Scientist: The target is a DUF86 domain-containing protein from Actinomycetota.

Target sequence: MSGQRDESLVLDDIIDAARRLIDLGSDVPTATIGLDRDHNEMILWNLVVLGEATKRLDASTRARFTQVPWSSVARTRDRVTHHYEGIDWETVGQIIDIDLPVVLKQLVAIRDTLRAEFDAT

Starting minibinder: MFEEIKKTIEEVIKVFPKDDEAFEKDLERLRELLREASSPDEMIYAFIYLLDVLQEHFPDDEDSDEEDELFDRLVDVMIEFHRQQREEDDSQ

Computed backbone of the complex, before any changes:
């Protein structure tokens, strides 16, 4: 019963969370990530969304597109724990400002490929 | 609506892990409340409240499988609602 799900929809969820994180990071200087409590709370939620959405992507899809570090993206969920004061905001800032823009471009290209393949039926 | 969500989160934490039946009932109640809440801001505030309440109930820096499970179960409920809300917005 492997459904022929359109995996591009799962990628849409991943892409949306990544875009929200990048937008949140661009609204403030990188050095202030972790200093604005309301802003930080939105970042934490989107880290959870990003990591959890990535875990929903089928393993065969992840194996097909190895240019994305899927396990690292999925582990963004793990950076958010109930020990709020232990969160490493310097690393979060680097993920948002350095890593995610590269990953986002890769995700968009993959989503477009998958969408075109689904539509070709 | 948000006050009911907060109280339900508190009840879930209170009964876990002592009463599995009450825990599952309270989780289902939380799902119902989140399904009725229509704002992404309410999800963020519910998540933040969860973080605050867990820090208050478990202030010791003790890694407990039960605390981690509780956090993960509640986050799973919130993620489920977040996904459902996206699907409704996409279909207009």
């Amino acid at each position: 019963m492997s459904g022929q799900r359109d995996e591009s929809l799962v990628l849409d969820d991943i892409i949306d969370a990544a875009r929200r994180l990048i937008d949140l990071g661009s609204d403030v200087p990188t050095a202030t990530i972790g200093l604005d409590r309301d802003h930080n709370e939105m970042i934490l939620w989107n880290l959870v969304v990003l990591g959890e959405a990535t875990k929903r992507l089928d393993a065969s899809t992840r194996a097909r597109f190895t240019q994305v570090p899927w396990s690292s993206v999925a582990r963004t969920r793990d950076r958010v724990t109930h020990h709020y004061e232990g969160i490493d905001w310097e690393t979060v800032g680097q993920i948002i400002d350095i890593d995610l823009p590269v990953v986002l471009k890769q995700l968009v290209a993959i989503r477009d490929t998958l969408r075109a393949e689904f539509d070709a039926t | 609506m948000f006050e009911e969500i907060k109280k339900t989160i508190e009840e879930v934490i209170k009964v876990f892990p002592k009463d599995d039946e009450a825990f599952e009932k309270d989780l289902e109640r939380l799902r119902e409340l989140l399904r009725e809440a229509s704002s992404p801001d309410e999800m963020i505030y519910a998540f933040i409240y969860l973080l605050d309440v867990l820090q208050e109930h478990f202030p010791d820096d003790e890694d407990s499988d039960e605390e981690d499970e509780l956090f993960d179960r509640l986050v799973d409920v919130m993620i489920e609602f977040h996904r459902q809300q996206r699907e409704e917005d996409d279909s207009q």

Colleague: All structures and binding effects here are computed, not measured, and may be mistaken.

Scientist: Binder L54 rests against target H82. Would L to H at position 54 give a firmer hold?

Colleague: No, a far weaker one is predicted, and no reliable pose emerges. The site may need leucine's nonpolar shape.

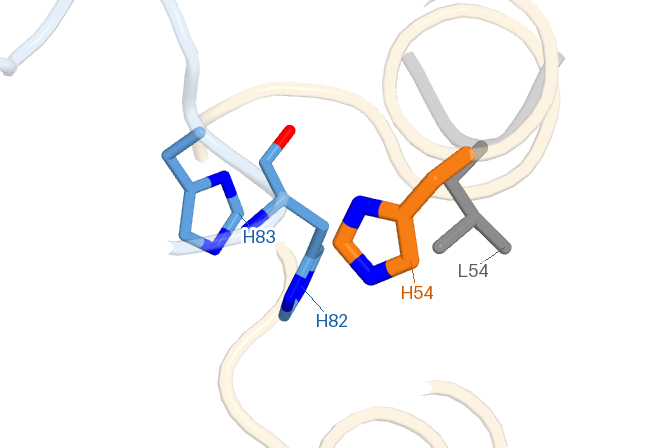
L to H at position 54, overlaid on the earlier pose, with the old side chain gray, the new orange, and target H82 and H83 blue. Each close-up shows one of several predicted models, with close polar atoms joined by dashes; some don't hold up in repeat predictions, and the text doesn't count them.

Scientist: Binder loop residue D61 grazes target H83. Will binding be less tight after D to Q at position 61?

Colleague: No, about equally tight in the prediction, so the incumbent stays. Glutamine settles against target H83, apparently adding little.

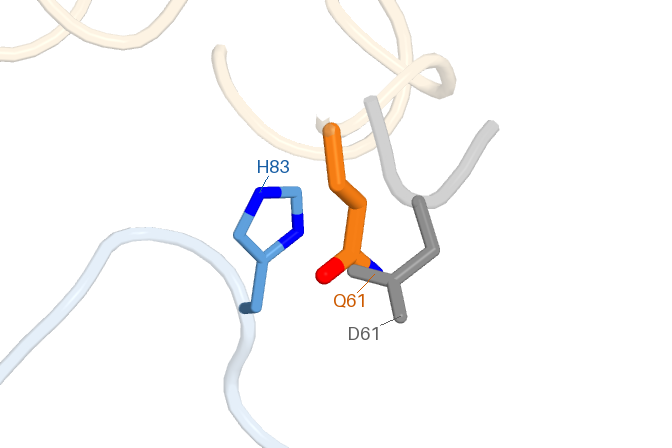
D to Q at position 61, beside target H83.

Scientist: In binder helix 4, V75 touches target R77. How does V to L at position 75 rank?

Colleague: Level with the incumbent in predicted binding, so it is not kept. Leucine meets target V48 instead, perhaps an even trade.

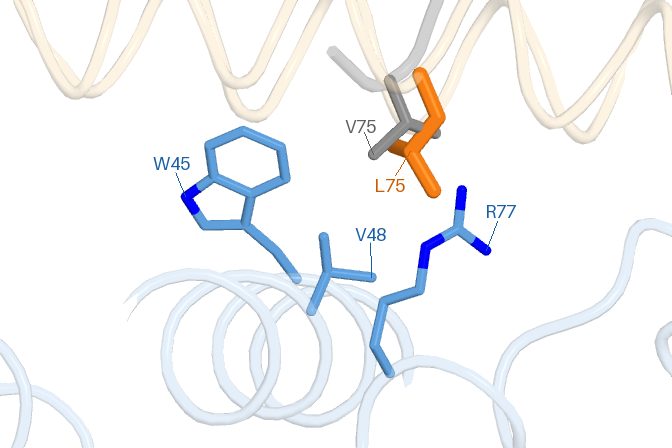
V to L at position 75, with target W45, V48 and R77.

Scientist: Back at the loop skimming target H83, does D to E at position 61 make the binder less sticky?

Colleague: No, it is modelled as about equally sticky, and is set aside. Glutamate also only brushes target H83, suggesting this position matters little.

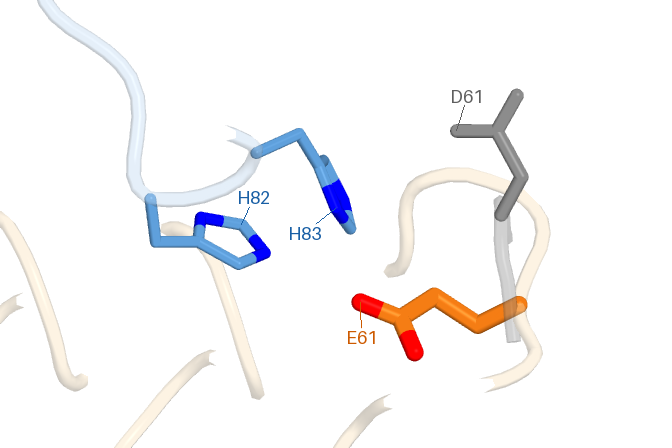
D to E at position 61, with target H82 and H83.

Scientist: In binder helix 3, L51 lightly touches target L44, T81 and H82. With L to Q at position 51, is binding less or more avid?

Colleague: Far less avid, by prediction, with no dependable pose. Such light contacts hardly explain that; leucine may support the binder's own fold.

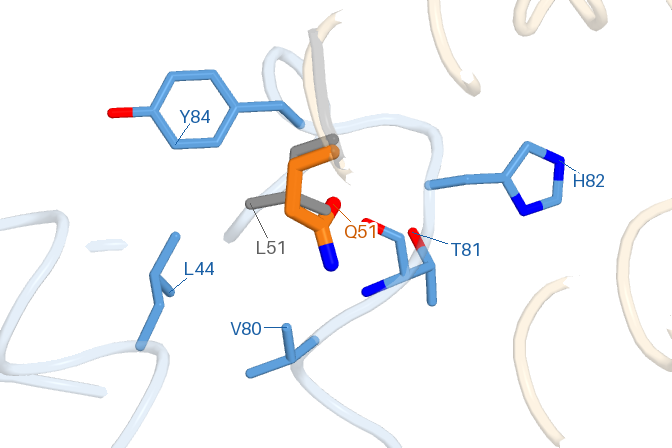
L to Q at position 51, overlaid on the earlier pose, with target L44, V80, T81, H82 and Y84.

Scientist: This step combines Y to K at position 45, I to L at 48, D to K at 52 and V to L at 75. Binder Y45 and D52 lack steady partners, while I48 touches target E41 and V75 target R77. Would the hold be firmer?

Colleague: Yes, it is predicted to be firmer, and this becomes the incumbent. The pose shifts. Binder K45 meets target E41, and L48 meets target E41, L44 and Y84. Binder K52 lies against target Y84 and forms a salt bridge with E85, while binder L75 touches target E52 and R77. Binder D76 also gains a bridge to target R56.

The lysines plausibly suit this acidic stretch, but no single mutation can take credit, and L75 alone makes little difference.

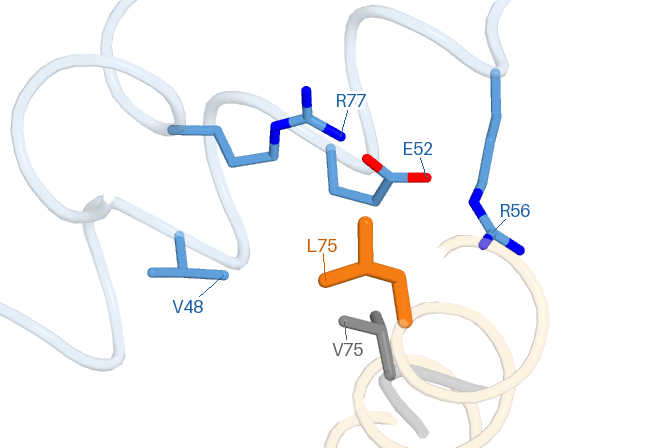
V to L at position 75, with the old binder overlaid on the new pose and target V48, E52, R56 and R77 shown.

Scientist: Binder I79 now sits against target V49, E52 and R56. Will binding be less tight after I to Q at position 79?

Colleague: Yes, far less tight in the prediction, with no trustworthy pose. A polar amide probably fits poorly against valine and the carbon stems of those charged residues.

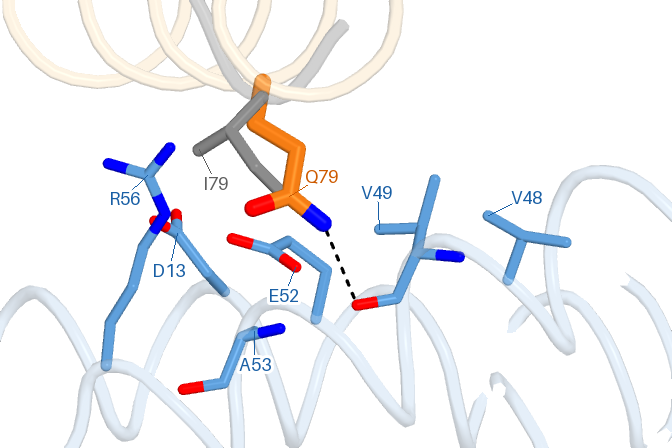
I to Q at position 79, with target D13, V48, V49, E52, A53 and R56.

Scientist: Binder D76 has that bridge to target R56. Where does D to L at position 76 rank?

Colleague: Far below the incumbent in computed binding. Leucine touches target R56 but cannot pair with its charge, the likely cost. Packing against target M42, L44 and V48 also thins.

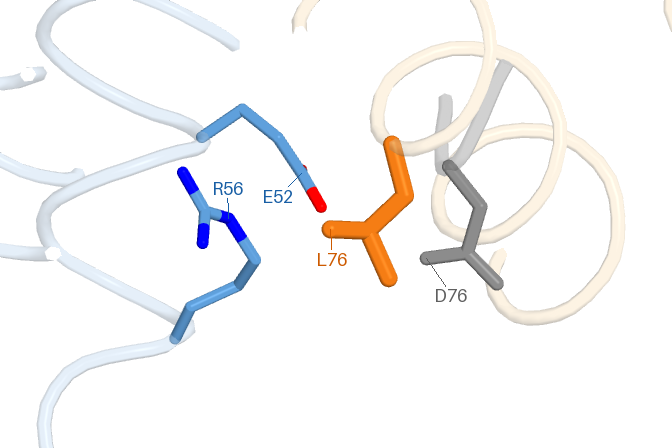
D to L at position 76, with target E52 and R56.

Scientist: Binder L48 contacts target E41, L44 and Y84. Does L to A at position 48 make it less sticky?

Colleague: Yes, less sticky, as modelled. Alanine reaches only target E41, so it seems too small, despite new contacts from binder H82 to target D13 and D16.

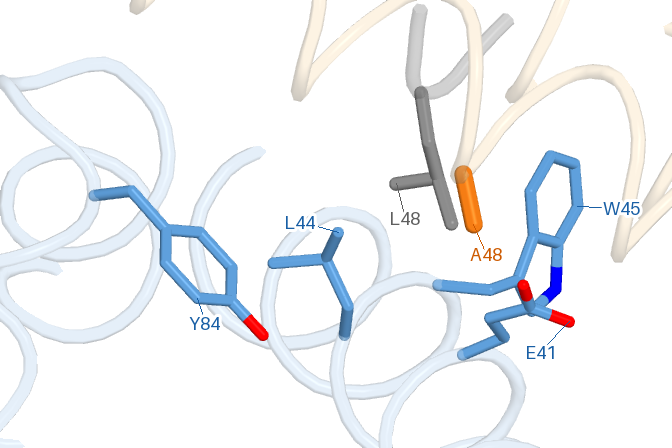
L to A at position 48, with target E41, L44, W45 and Y84.

Scientist: In helix 3, binder F47 leans on target W45. With F to M at position 47, does it bind less or more avidly?

Colleague: More avidly, by prediction, so the mutation is kept. Methionine still touches target W45, which gains packing from binder L48 and a hydrogen bond from binder H82. A flexible chain may let these residues settle around the tryptophan.

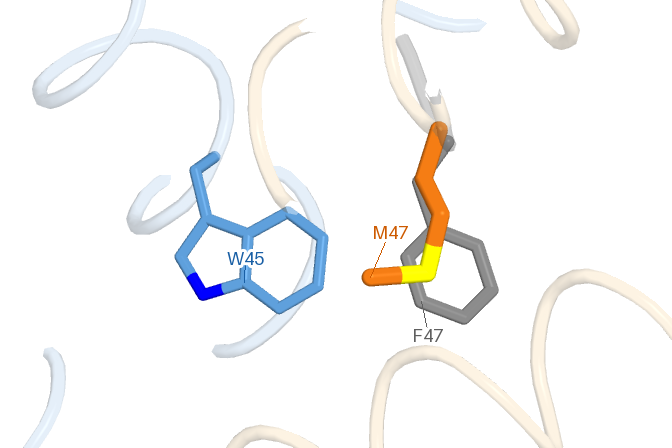
F to M at position 47, beside target W45.

Scientist: In helix 4, binder R86 touches target D12, D13 and D16, hydrogen bonding to the backbone of D12 and pairing with the charge of D13. Would R to Q at position 86 hold more firmly?

Colleague: No, the predicted hold is far weaker. Glutamine retains only the contact with target D16. This acidic patch probably needs a long, positive side chain.

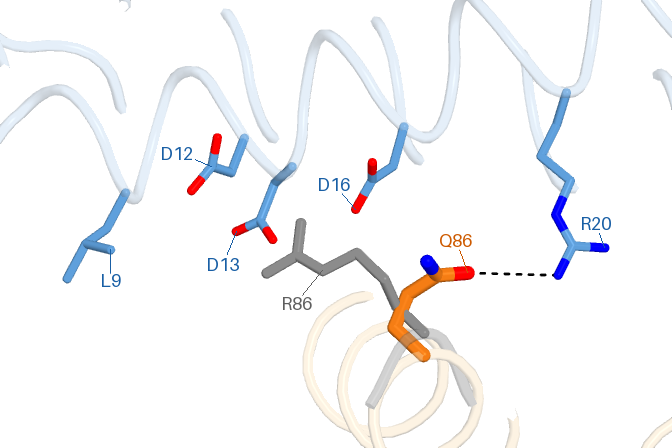
R to Q at position 86, with target L9, D12, D13, D16 and R20.

Scientist: Binder I79 still contacts target V49, E52 and R56. Will I to L at position 79 loosen binding?

Colleague: No, computed binding is about as tight, and isoleucine stays. Leucine rests on target A53 and R56. Given the glutamine result, hydrophobicity seems more important here than branching.

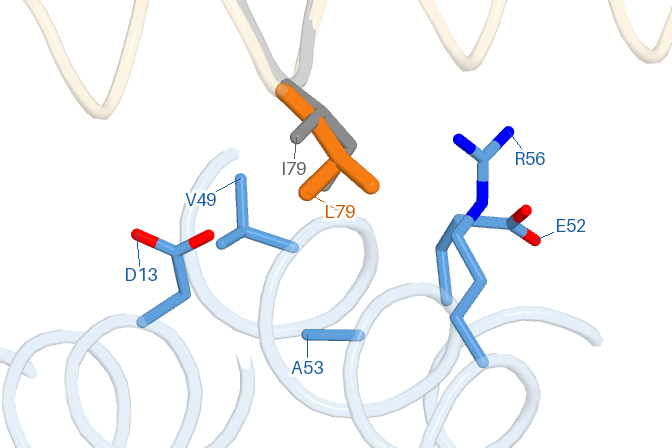
I to L at position 79, with target D13, V49, E52, A53 and R56.

Scientist: Binder L75 touches target E52 and R77. How should L to Y at position 75 be ranked?

Colleague: Above the incumbent in predicted binding, so it takes over. Tyrosine keeps both partners and adds target V48 and T81. Its ring likely spans a surface that valine and leucine only partly cover.

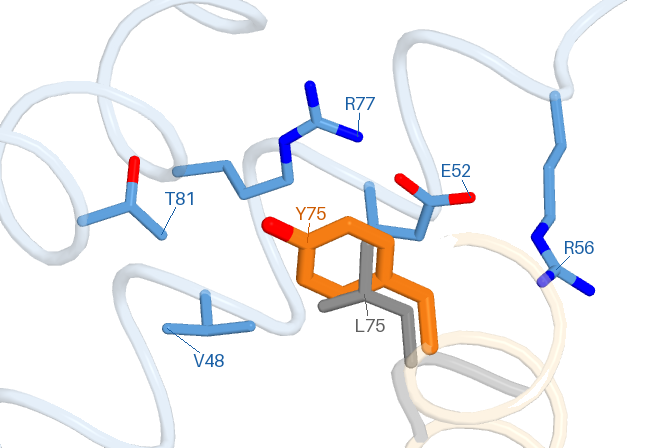
L to Y at position 75, with target V48, E52, R56, R77 and T81.

Scientist: This step pairs H to Q at position 82 with D to E at 89. Binder H82 hydrogen bonds to target D16 and W45 and touches W45 and V49; binder D89 bridges to target R20. Does the binder become less sticky?

Colleague: No, it is predicted to be stickier, and both carry forward. Binder Q82 hydrogen bonds to target W45 and N46, and binder E89 keeps the bridge. New salt bridges join binder K45 to target D38 and binder R86 to target D16. Polar groups may align better, but the two mutations' effects cannot be separated.

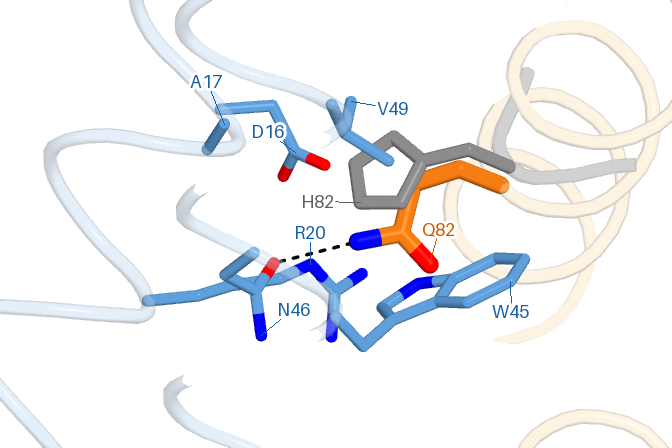
H to Q at position 82, with target D16, A17, R20, W45, N46 and V49.

Scientist: In helix 4, binder D72 scarcely reaches target R56. With D to E at position 72, is binding less or more avid?

Colleague: About equally avid, as modelled, so the incumbent stays. Glutamate hardly reaches it either, so the extra length appears to add nothing.

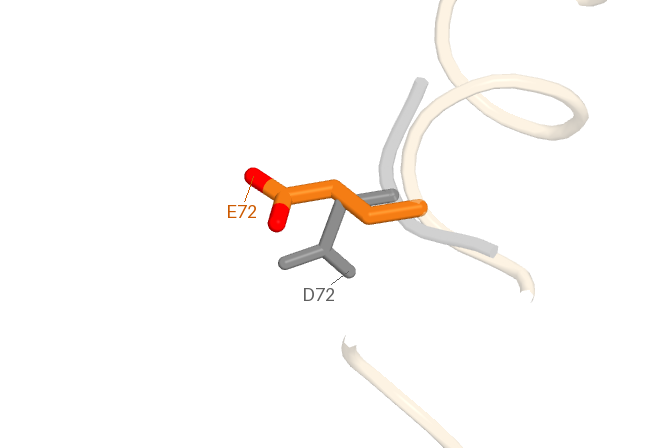
D to E at position 72, with no target residue near enough to draw.

Scientist: Binder K45 bridges to target D38 and touches E41, while binder Q55 rests on target T81. Would K to G at position 45 with Q to P at 55 hold more firmly?

Colleague: No, far less firmly, by prediction. Glycine only grazes target E41, proline has no steady partner, and binder Y75 loses target V48 and R77. Both mutations could also destabilize helix 3, so neither can be singled out.

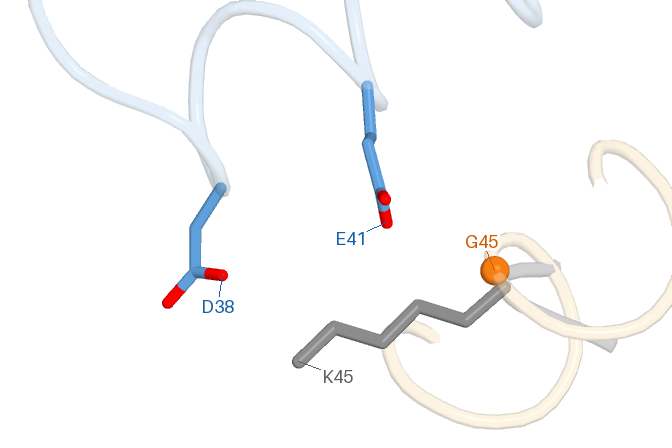
K to G at position 45, with target D38 and E41.

Scientist: Which design is best overall?

Colleague: The incumbent carrying K45, M47, L48, K52, Y75, Q82 and E89. It is predicted to bind far better than the start, with a confidently modelled interface.

Final sequence: MFEEIKKTIEEVIKVFPKDDEAFEKDLERLRELLREASSPDEMIKAMLYLLKVLQEHFPDDEDSDEEDELFDRLYDVMIEFQRQQREEEDSQ

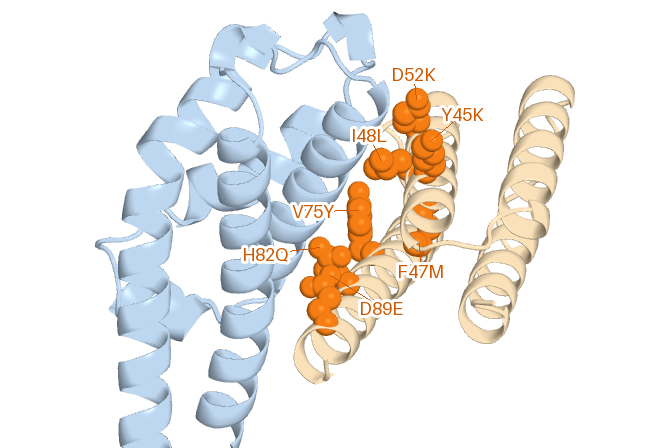
The final complex, with the target pale blue, the binder pale orange and side chains that differ from the start as orange spheres.

Scientist: What does this target want from a binder?

Colleague: The predictions favor close packing from binder helices 3 and 4 around target W45, V48 and E52. On the binder, that means methionine over phenylalanine at 47, leucine's bulk at 48, tyrosine's broad ring at 75, and isoleucine or leucine at 79.

Around that center they favor complementary charges, most clearly binder D76 against target R56 and binder R86 against target D13 and D16. Binder K45, K52, Q82 and E89 also belong to the favored interface, though they improve it only as parts of combined changes.

The predictions argue against glutamine at binder positions 51 or 79, histidine at 54, shrinking 48, removing the charge at 76 or 86, and putting glycine and proline together into helix 3. The changes tried at the fringe, at 61 and 72, make little difference.